Antibody Fv substitutions against a pentapeptide repeat protein

The target was a pentapeptide repeat-containing protein from Fischerella.

Target sequence: MDADLIFANFTGADITKADLRGATLNETIWINALVNKCEFGEGIGLSNQQRQYLLLGGVIFSSSKLD

Starting Fv, numbered sequentially along each chain: VH: QVQLQQPGAELVKPGASVKLSCKASGYTFTSYFMNWVKQRPGQGLEWIGNIYPGNGQANYNERFKSKATLTVDTSSSTAYMQLSSLTSDDSAVYYCARNDPDIVSYDYWGQGTLVTVSA VL: EIVMTQAAPSVPVTPGESVSISCRSSKSVVDDDDENLLYWFLQRPGQSPQLLIYRVSDRYSGVPDRFSGSGSGTAFTLRISRVEAEDVGVYYCLQILELPATFGAGTKLELK

Predicted structure:
């Protein structure tokens, strides 16, 4: 299932260990979000800066789709 | 020129706490993750955790979650690690290391602080 | 947690020789862009670790071209051609695909 999260605002959200694989993440906001061990898969729509910030905060980017 | 300055040594008693500092200069402190790494004498490197100074958010190795607390003071460009309930197993050199987001690795390291826990 | 294994704790070498240092991971360190998030550090005696190689094979600024990295997935190699005295120290591999970031136990390069 590919979720549409375009424009979603995760400011201050705790999504630790959440599964966002396959989601579309264009124009999302991640200020102060807790994202450790969150599964993003390909991270569709994230900018390079967002991607690196999220990776270092513990997001897992993998090419594996949901099985 | 990027620099991470750490005090050379700390001598502490068992059961006490110590707060280690890492003063950053030469770059925008709030834009780079700061990592803390433990190295016991003659042994290898162990990642403790990181913190993003832009928002104060920290992530911990589970092994250190009850031992270490990471904080920052952005007004002084200083990262801190507090170690609690010290035992002889905590005697080690502790490094801070900056994460460059483009290469996604630790490009600059402090000189390390030797913590000695002795009665 | 991803375990990084450097099977050789030390490697003796004569200056001018070439050597290889191996690192294996307990699971793939490949991200969604087919990048292997595998790094090599050198710690010379009495010094802090320094970055040598990022993403398997890319030399960090100022690192001589006699250092090269290779491998993918779970098996990686650092090669040092024409070893010089200044290359003495402990070499660590590191993965950062998943937290906690994990280092190998290190491989000490020693002069014979």
């Amino acid at each position: 299932m590919d979720a549409d999260l375009i424009f979603a605002n995760f400011t201050g959200a705790d999504i630790t260990k959440a599964d966002l694989r396959g989601a579309t993440l264009n124009e999302t906001i991640w200020i102060n979000a807790l994202v450790n061990k969150c599964e993003f898969g390909e991270g569709i729509g994230l900018s390079n800066q967002q991607r690196q910030y999220l990776l270092l905060g513990g997001v897992i980017f993998s090419s594996s789709k949901l099985d | 020129q990027v620099q991470l300055q750490q005090p050379g040594a700390e001598l502490v008693k068992p059961g006490a706490s110590v707060k280690l500092s890492c003063k950053a200069s030469g770059y925008t402190f709030t834009s780079y993750f700061m990592n803390w790494v433990k190295q016991r004498p003659g042994q290898g490197l162990e990642w403790i955790g990181n913190i993003y100074p832009g928002n104060g958010q920290a992530n911990y190795n589970e092994r250190f979650k009850s031992k270490a607390t990471l904080t920052v003071d952005t007004s002084s460009s200083t990262a801190y690690m507090q170690l609690s309930s010290l035992t002889s197993d905590d005697s080690a050199v502790y490094y801070c290391a900056r994460n460059d987001p483009d290469i996604v690795s630790y490009d600059y390291w402090g000189q390390g602080t030797l913590v000695t826990v002795s009665a | 947690e991803i375990v990084m294994t450097q099977a050789a704790p030390s490697v003796p070498v004569t200056p001018g020789e070439s050597v290889s240092i191996s690192c294996r991971s307990s699971k793939s360190v490949v991200d969604d862009d087919d990048e292997n998030l595998l790094y090599w550090f050198l710690q010379r005696p009495g010094q802090s670790p320094q970055l040598l190689i990022y993403r398997v094979s890319d030399r960090y600024s100022g690192v001589p071209d006699r250092f090269s990295g290779s491998g993918s997935g779970t098996a990686f190699t650092l090669r040092i051609s024409r070893v010089e005295a200044e290359d003495v120290g402990v070499y660590y591999c590191l993965q950062i695909l998943e937290l906690p970031a994990t280092f190998g136990a290190g491989t000490k390069l020693e002069l014979k």

Nothing was measured at the bench; all structures and effects on binding were model predictions.

The first step, serine in place of light-chain Asp32 in CDR-L1, ranked better and became the working design. The starting Fv could not be placed reliably on the target. Serine hydrogen-bonded to target Arg51 and the backbones of Gly41 and Phe61, lay against Glu42, and paired backbone to backbone with Phe61. A small hydroxyl side chain seemed suited to this close approach.

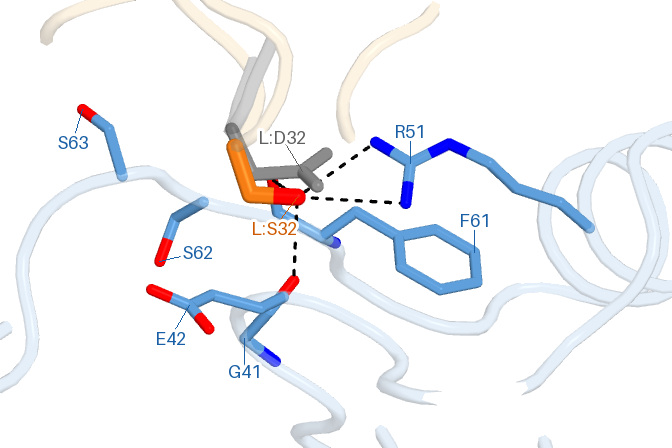
Serine in place of light-chain Asp32 near target Gly41, Arg51 and Phe61, with the old side chain gray, the new one orange and target residues blue. These views use one predicted model apiece and draw its polar contacts as dashes; the text follows the consensus of the predictions, so the two can differ.

Aspartate in place of heavy-chain Asn55 (CDR-H2), with tyrosine in place of light-chain Leu97 (CDR-L3), was expected to enhance affinity, and both were kept. Like the asparagine, aspartate hydrogen-bonded to target Asn32 and Tyr53, but it also packed against them. Leucine had only grazed the target, whereas tyrosine rested on target Ile60. Either closer fit could have explained the gain.

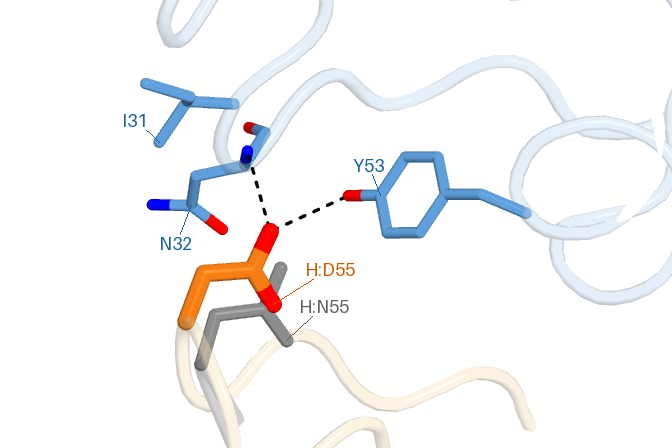
Aspartate in place of heavy-chain Asn55, near target Asn32 and Tyr53.

Aspartate in place of light-chain Ser32 was expected to hurt, so serine stayed. Aspartate formed a salt bridge with target Arg51 but lost the hydrogen bond to the Gly41 backbone. That bond apparently mattered more than the charge pair.

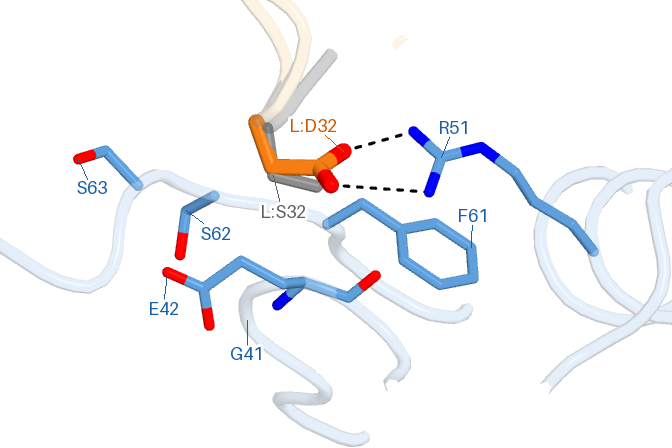
Aspartate in place of light-chain Ser32, near target Gly41 and Arg51.

Tyrosine in place of heavy-chain Asn99 (CDR-H3) ranked far worse and was dropped. Asparagine had packed against target Leu56, and the variant had no dependable binding geometry. There may have been no room for a ring.

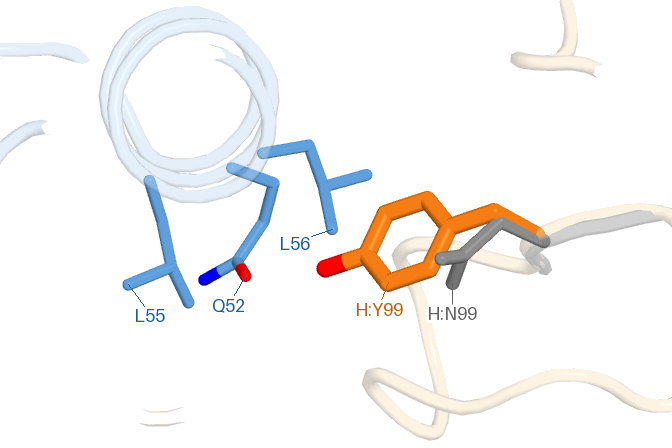
Tyrosine in place of heavy-chain Asn99, overlaid on the earlier pose near target Leu56.

Asparagine in place of heavy-chain Pro101 (CDR-H3), with phenylalanine in place of light-chain Tyr97, was predicted to destabilize the complex severely. Neither was kept. Proline had only brushed target Gln52, and tyrosine had rested on Ile60. Loop stiffness or the tyrosine hydroxyl might have mattered, but no trustworthy complex emerged to show which.

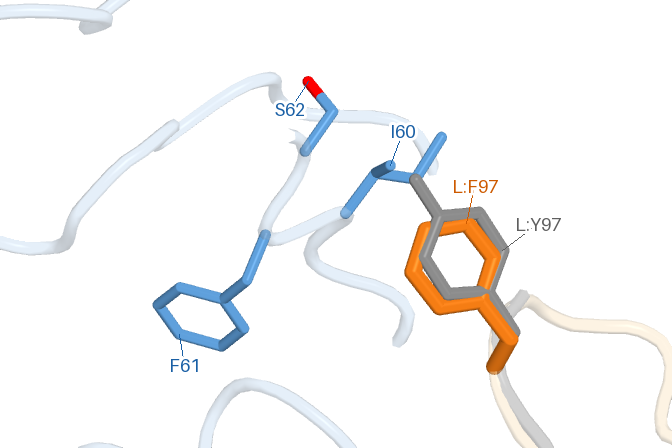
Phenylalanine in place of light-chain Tyr97, overlaid on the earlier pose near target Ile60.

Lysine in place of heavy-chain Asn99 was expected to reduce affinity sharply and was discarded. With the asparagine against target Leu56 gone, the placement again became uncertain. Lysine and tyrosine are both larger than asparagine, which suggested a tight site.

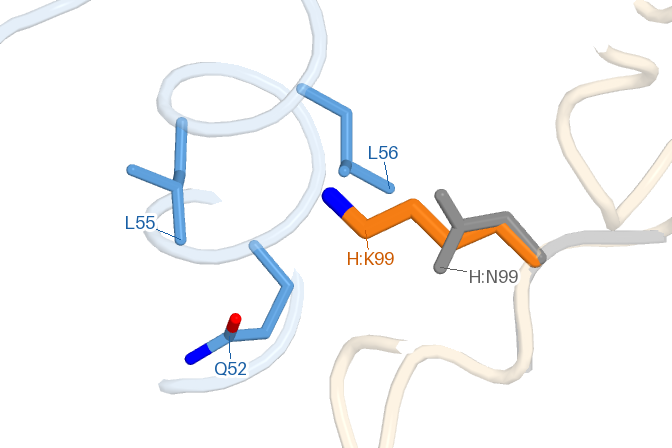
Lysine in place of heavy-chain Asn99, overlaid on the earlier pose near target Leu56.

The next step, asparagine in place of heavy-chain Gln57 (CDR-H2), was expected to help and entered the working design. Glutamine had skimmed the surface. Asparagine packed against target Asn32 and hydrogen-bonded to Tyr53 and the Ala33 backbone. Being one methylene shorter probably set its amide at a better distance.

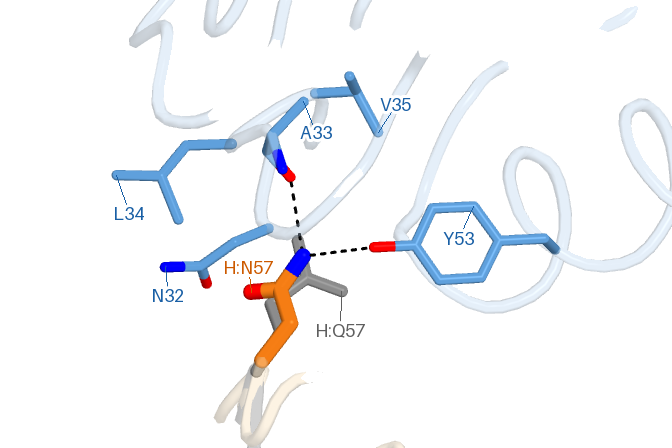
Asparagine in place of heavy-chain Gln57, near target Asn32, Ala33 and Tyr53.

Valine in place of light-chain Glu98 (CDR-L3) ranked about the same and was not adopted. Packing against target Ile60 persisted, the salt bridge to Lys37 disappeared, and light-chain Tyr97 gained contact with target Phe61. The bridge seemed either dispensable or offset by the new packing.

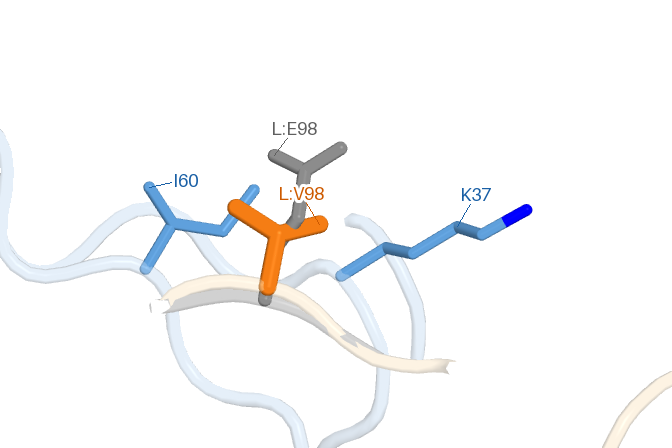
Valine in place of light-chain Glu98, near target Lys37 and Ile60.

With glycine in place of heavy-chain Tyr52 (CDR-H2) and asparagine in place of light-chain Pro100 (CDR-L3), the Fv was expected to be a much weaker binder and was set aside. Its orientation on the target was unresolved. Glycine removed a ring that had leaned on target Tyr53, while the proline, despite having no lasting target contact, may have shaped its loop.

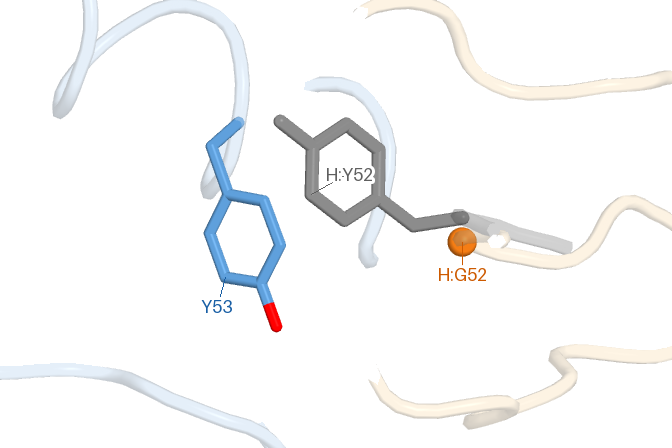
Glycine in place of heavy-chain Tyr52, overlaid on the earlier pose near target Tyr53.

Glutamine in place of light-chain Glu98 and histidine in place of light-chain Ala101, both in CDR-L3, were predicted to stabilize the complex and were carried forward. Glutamine stayed against target Ile60 without the Lys37 salt bridge. Histidine lightly touched target Leu56, where alanine had made no consistent contact. These small changes did not clearly explain the gain.

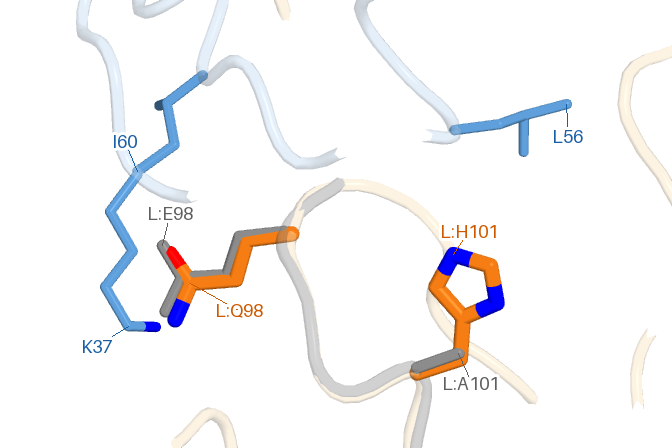
Glutamine in place of light-chain Glu98 and histidine in place of light-chain Ala101, near target Lys37, Leu56 and Ile60.

Tryptophan in place of heavy-chain Phe33 (CDR-H1), alanine in place of heavy-chain Val104 (CDR-H3) and alanine in place of light-chain Val56 (CDR-L2) together ranked better, and all joined the working design. Tryptophan retained the packing against target Tyr53 and Leu56, reached Gly57, and hydrogen-bonded to the Tyr53 backbone, plausibly through the ring NH that phenylalanine lacks. Heavy-chain Ala104 kept contact with target Leu56 but left Gln52, and light-chain position 56 remained off the interface. Heavy-chain Asp102 gained hydrogen bonds to target Asn48 and Gln49, while heavy-chain Asn59 loosened from target Gly57. No single substitution could be credited.

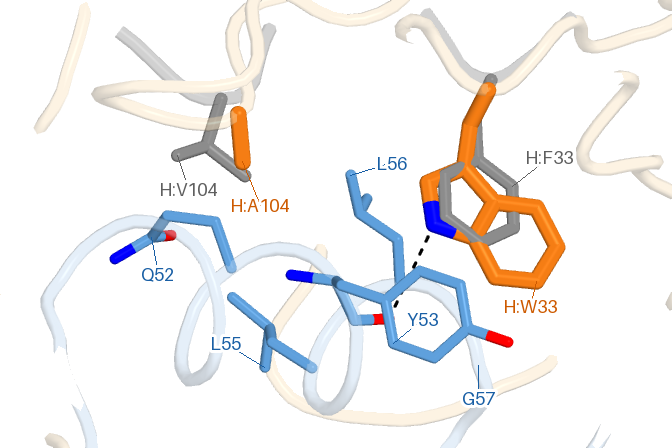
Tryptophan in place of heavy-chain Phe33 and alanine in place of heavy-chain Val104, near target Tyr53, Leu56 and Gly57.

Tyrosine in place of heavy-chain Asn59 (CDR-H2), with phenylalanine in place of light-chain Asp33 (CDR-L1), was expected to reduce affinity and was rejected. Tyrosine turned glancing contacts with target Asn36 and Gly57 into packing, while phenylalanine lay on target Glu42 and Arg51 without the old salt bridge. Heavy-chain Asn57, light-chain Ser32 and light-chain Leu99 lost hydrogen bonds to target Tyr53, Arg51 and Lys37, respectively. The extra packing apparently did not repay these polar losses.

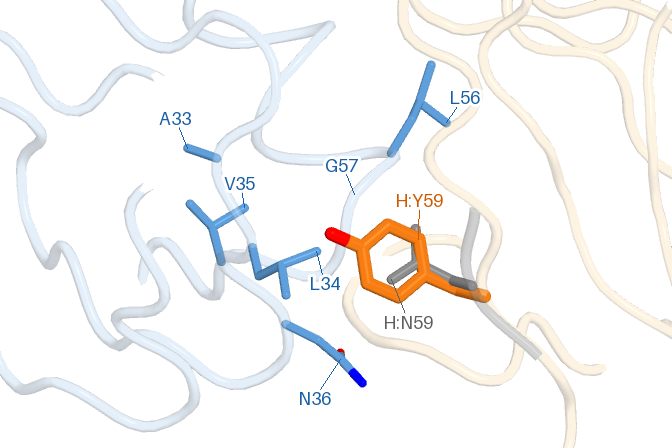
Tyrosine in place of heavy-chain Asn59, near target Asn36 and Gly57.

Isoleucine in place of both heavy-chain Asp102 (CDR-H3) and light-chain Asp31 (CDR-L1), plus histidine in place of light-chain Tyr97, ranked worse. None was retained. The isoleucines gave up, respectively, a hydrogen bond to target Gln49 and a salt bridge to Arg51, though each gained a backbone hydrogen bond. Histidine traded packing on target Ile60 and Ser62 for a bond to the Phe61 backbone. Light-chain Ser32 also lost contacts with target Gly41, Glu42 and Phe61, so a disturbed CDR-L1 may have contributed.

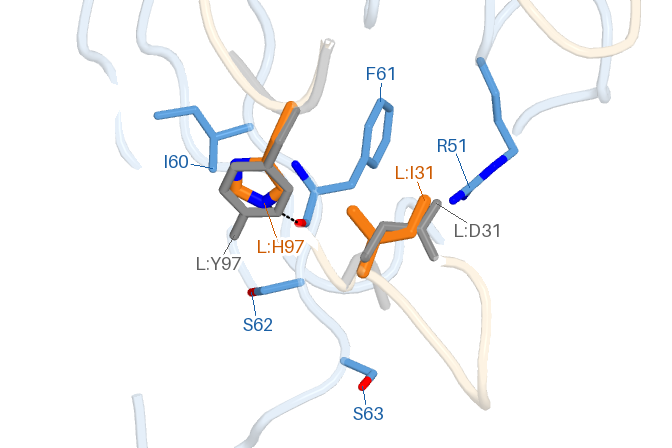
Histidine in place of light-chain Tyr97 and isoleucine in place of light-chain Asp31, near target Arg51, Ile60 and Phe61.

Asparagine in place of light-chain Ser32, with phenylalanine in place of light-chain Leu99 (CDR-L3), was expected to hurt, leaving the working design unchanged. Like aspartate earlier, asparagine missed the hydrogen bond to target Gly41. Phenylalanine packed more widely than leucine but lost the backbone bond to target Lys37, and heavy-chain Asp102 lost its bond to target Gln49. Bulk may have displaced the loops.

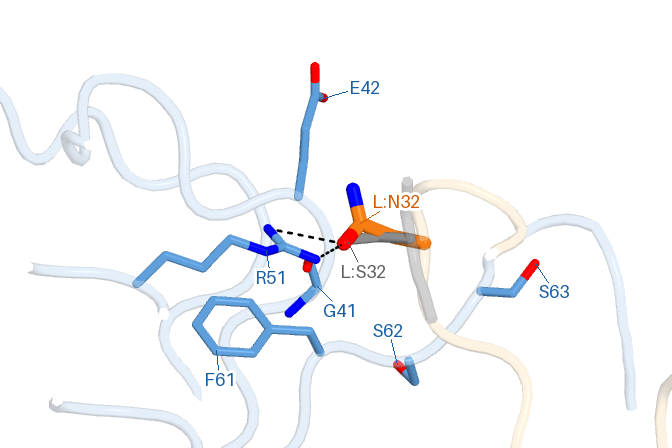
Asparagine in place of light-chain Ser32, near target Gly41, Arg51 and Phe61.

In CDR-H2, arginine in place of heavy-chain Asn57 and threonine in place of heavy-chain Ala58 were predicted to destabilize the complex and were dropped. Arginine still bonded to the target Ala33 backbone, but shifted its packing from Asn32 to Leu34 and lost the Tyr53 hydrogen bond. Like glutamine, it was probably too long. Neither alanine nor threonine engaged the target steadily.

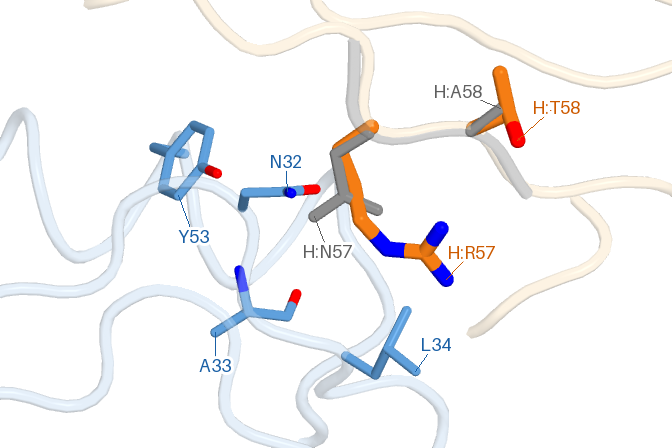
Arginine in place of heavy-chain Asn57 and threonine in place of heavy-chain Ala58, near target Ala33, Leu34 and Tyr53.

Tyrosine in place of heavy-chain Asp55, with leucine in place of heavy-chain Asp102, left predicted affinity about level and was not taken up. Tyrosine packed against target Ile31, Asn32 and Tyr53, and leucine against Gln49, perhaps compensating for the aspartates' side-chain hydrogen bonds. Heavy-chain Asn57 lost its bond to target Ala33 but kept the one to Tyr53.

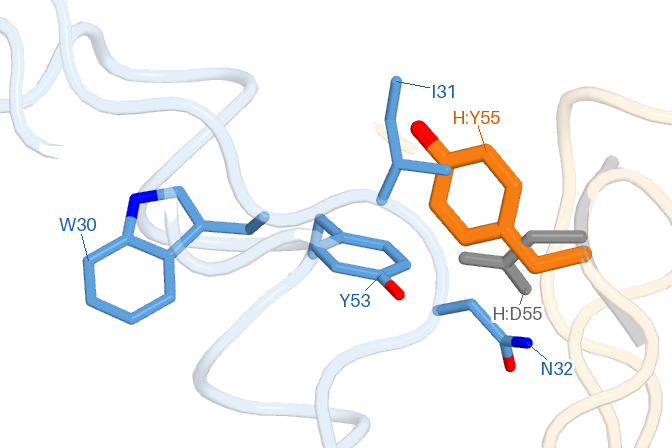
Tyrosine in place of heavy-chain Asp55, near target Ile31, Asn32 and Tyr53.

A step combining tyrosine in place of heavy-chain Asn59, asparagine in place of heavy-chain Asp102 and serine in place of light-chain Leu99 was expected to give a weaker binder and was discarded. Asparagine preserved the bonds to target Asn48 and Gln49, while serine lost the backbone bond to target Lys37 and most contact with Gly58. Tyrosine again packed against target Asn36 and Gly57, and heavy-chain Asn57 again lost its bond to target Tyr53, suggesting that the ring disturbed its neighbour.

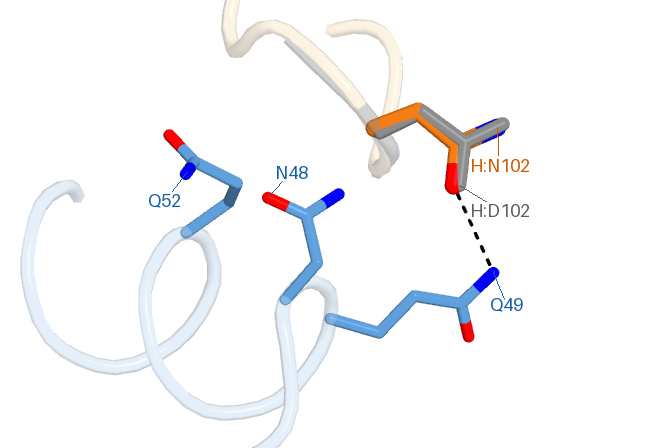
Asparagine in place of heavy-chain Asp102, near target Asn48 and Gln49.

The best design overall was the working design from the step that introduced tryptophan. It carried heavy-chain Trp33, Asp55, Asn57 and Ala104, and light-chain Ser32, Ala56, Tyr97, Gln98 and His101. It ranked far better than the start, with a confidently predicted interface.

Final sequence: VH: QVQLQQPGAELVKPGASVKLSCKASGYTFTSYWMNWVKQRPGQGLEWIGNIYPGDGNANYNERFKSKATLTVDTSSSTAYMQLSSLTSDDSAVYYCARNDPDIASYDYWGQGTLVTVSA VL: EIVMTQAAPSVPVTPGESVSISCRSSKSVVDSDDENLLYWFLQRPGQSPQLLIYRASDRYSGVPDRFSGSGSGTAFTLRISRVEAEDVGVYYCLQIYQLPHTFGAGTKLELK

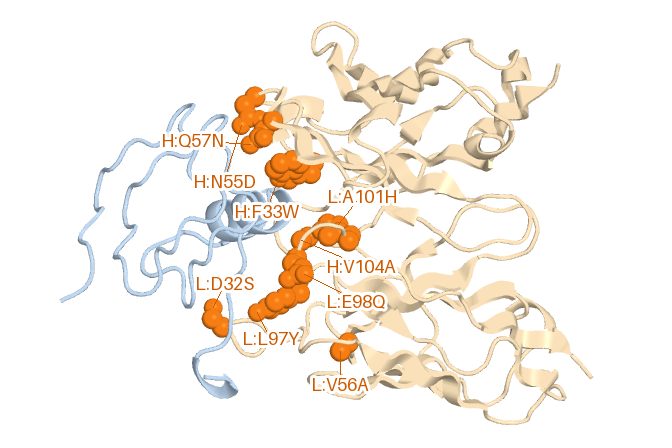
The whole final complex, with the target pale blue, the binder pale orange and side chains that differ from the start as orange spheres.

Around target Tyr53 and Leu56, the predictions favored aromatic rings at heavy-chain 33 and 52 and short amides at heavy-chain 57 and 99, with heavy-chain Asn50 bonding to the Leu56 backbone. In CDR-L1 they favored a small hydroxyl at light-chain 32 for the target Gly41 backbone, among aspartates pairing with target Arg51 and Lys65. Light-chain Tyr97 and Gln98 covered target Ile60, and the backbone of light-chain Leu99 held target Lys37. Negative charge appeared optional at light-chain 98 and heavy-chain 55 and 102.

The predictions disfavored large residues at heavy-chain 99 and aspartate at light-chain 32. Less certainly, because substitutions came together, they argued against tyrosine at heavy-chain 59, removing the CDR3 prolines or heavy-chain Tyr52, and exchanging the aspartates beside target Arg51 for hydrophobic side chains.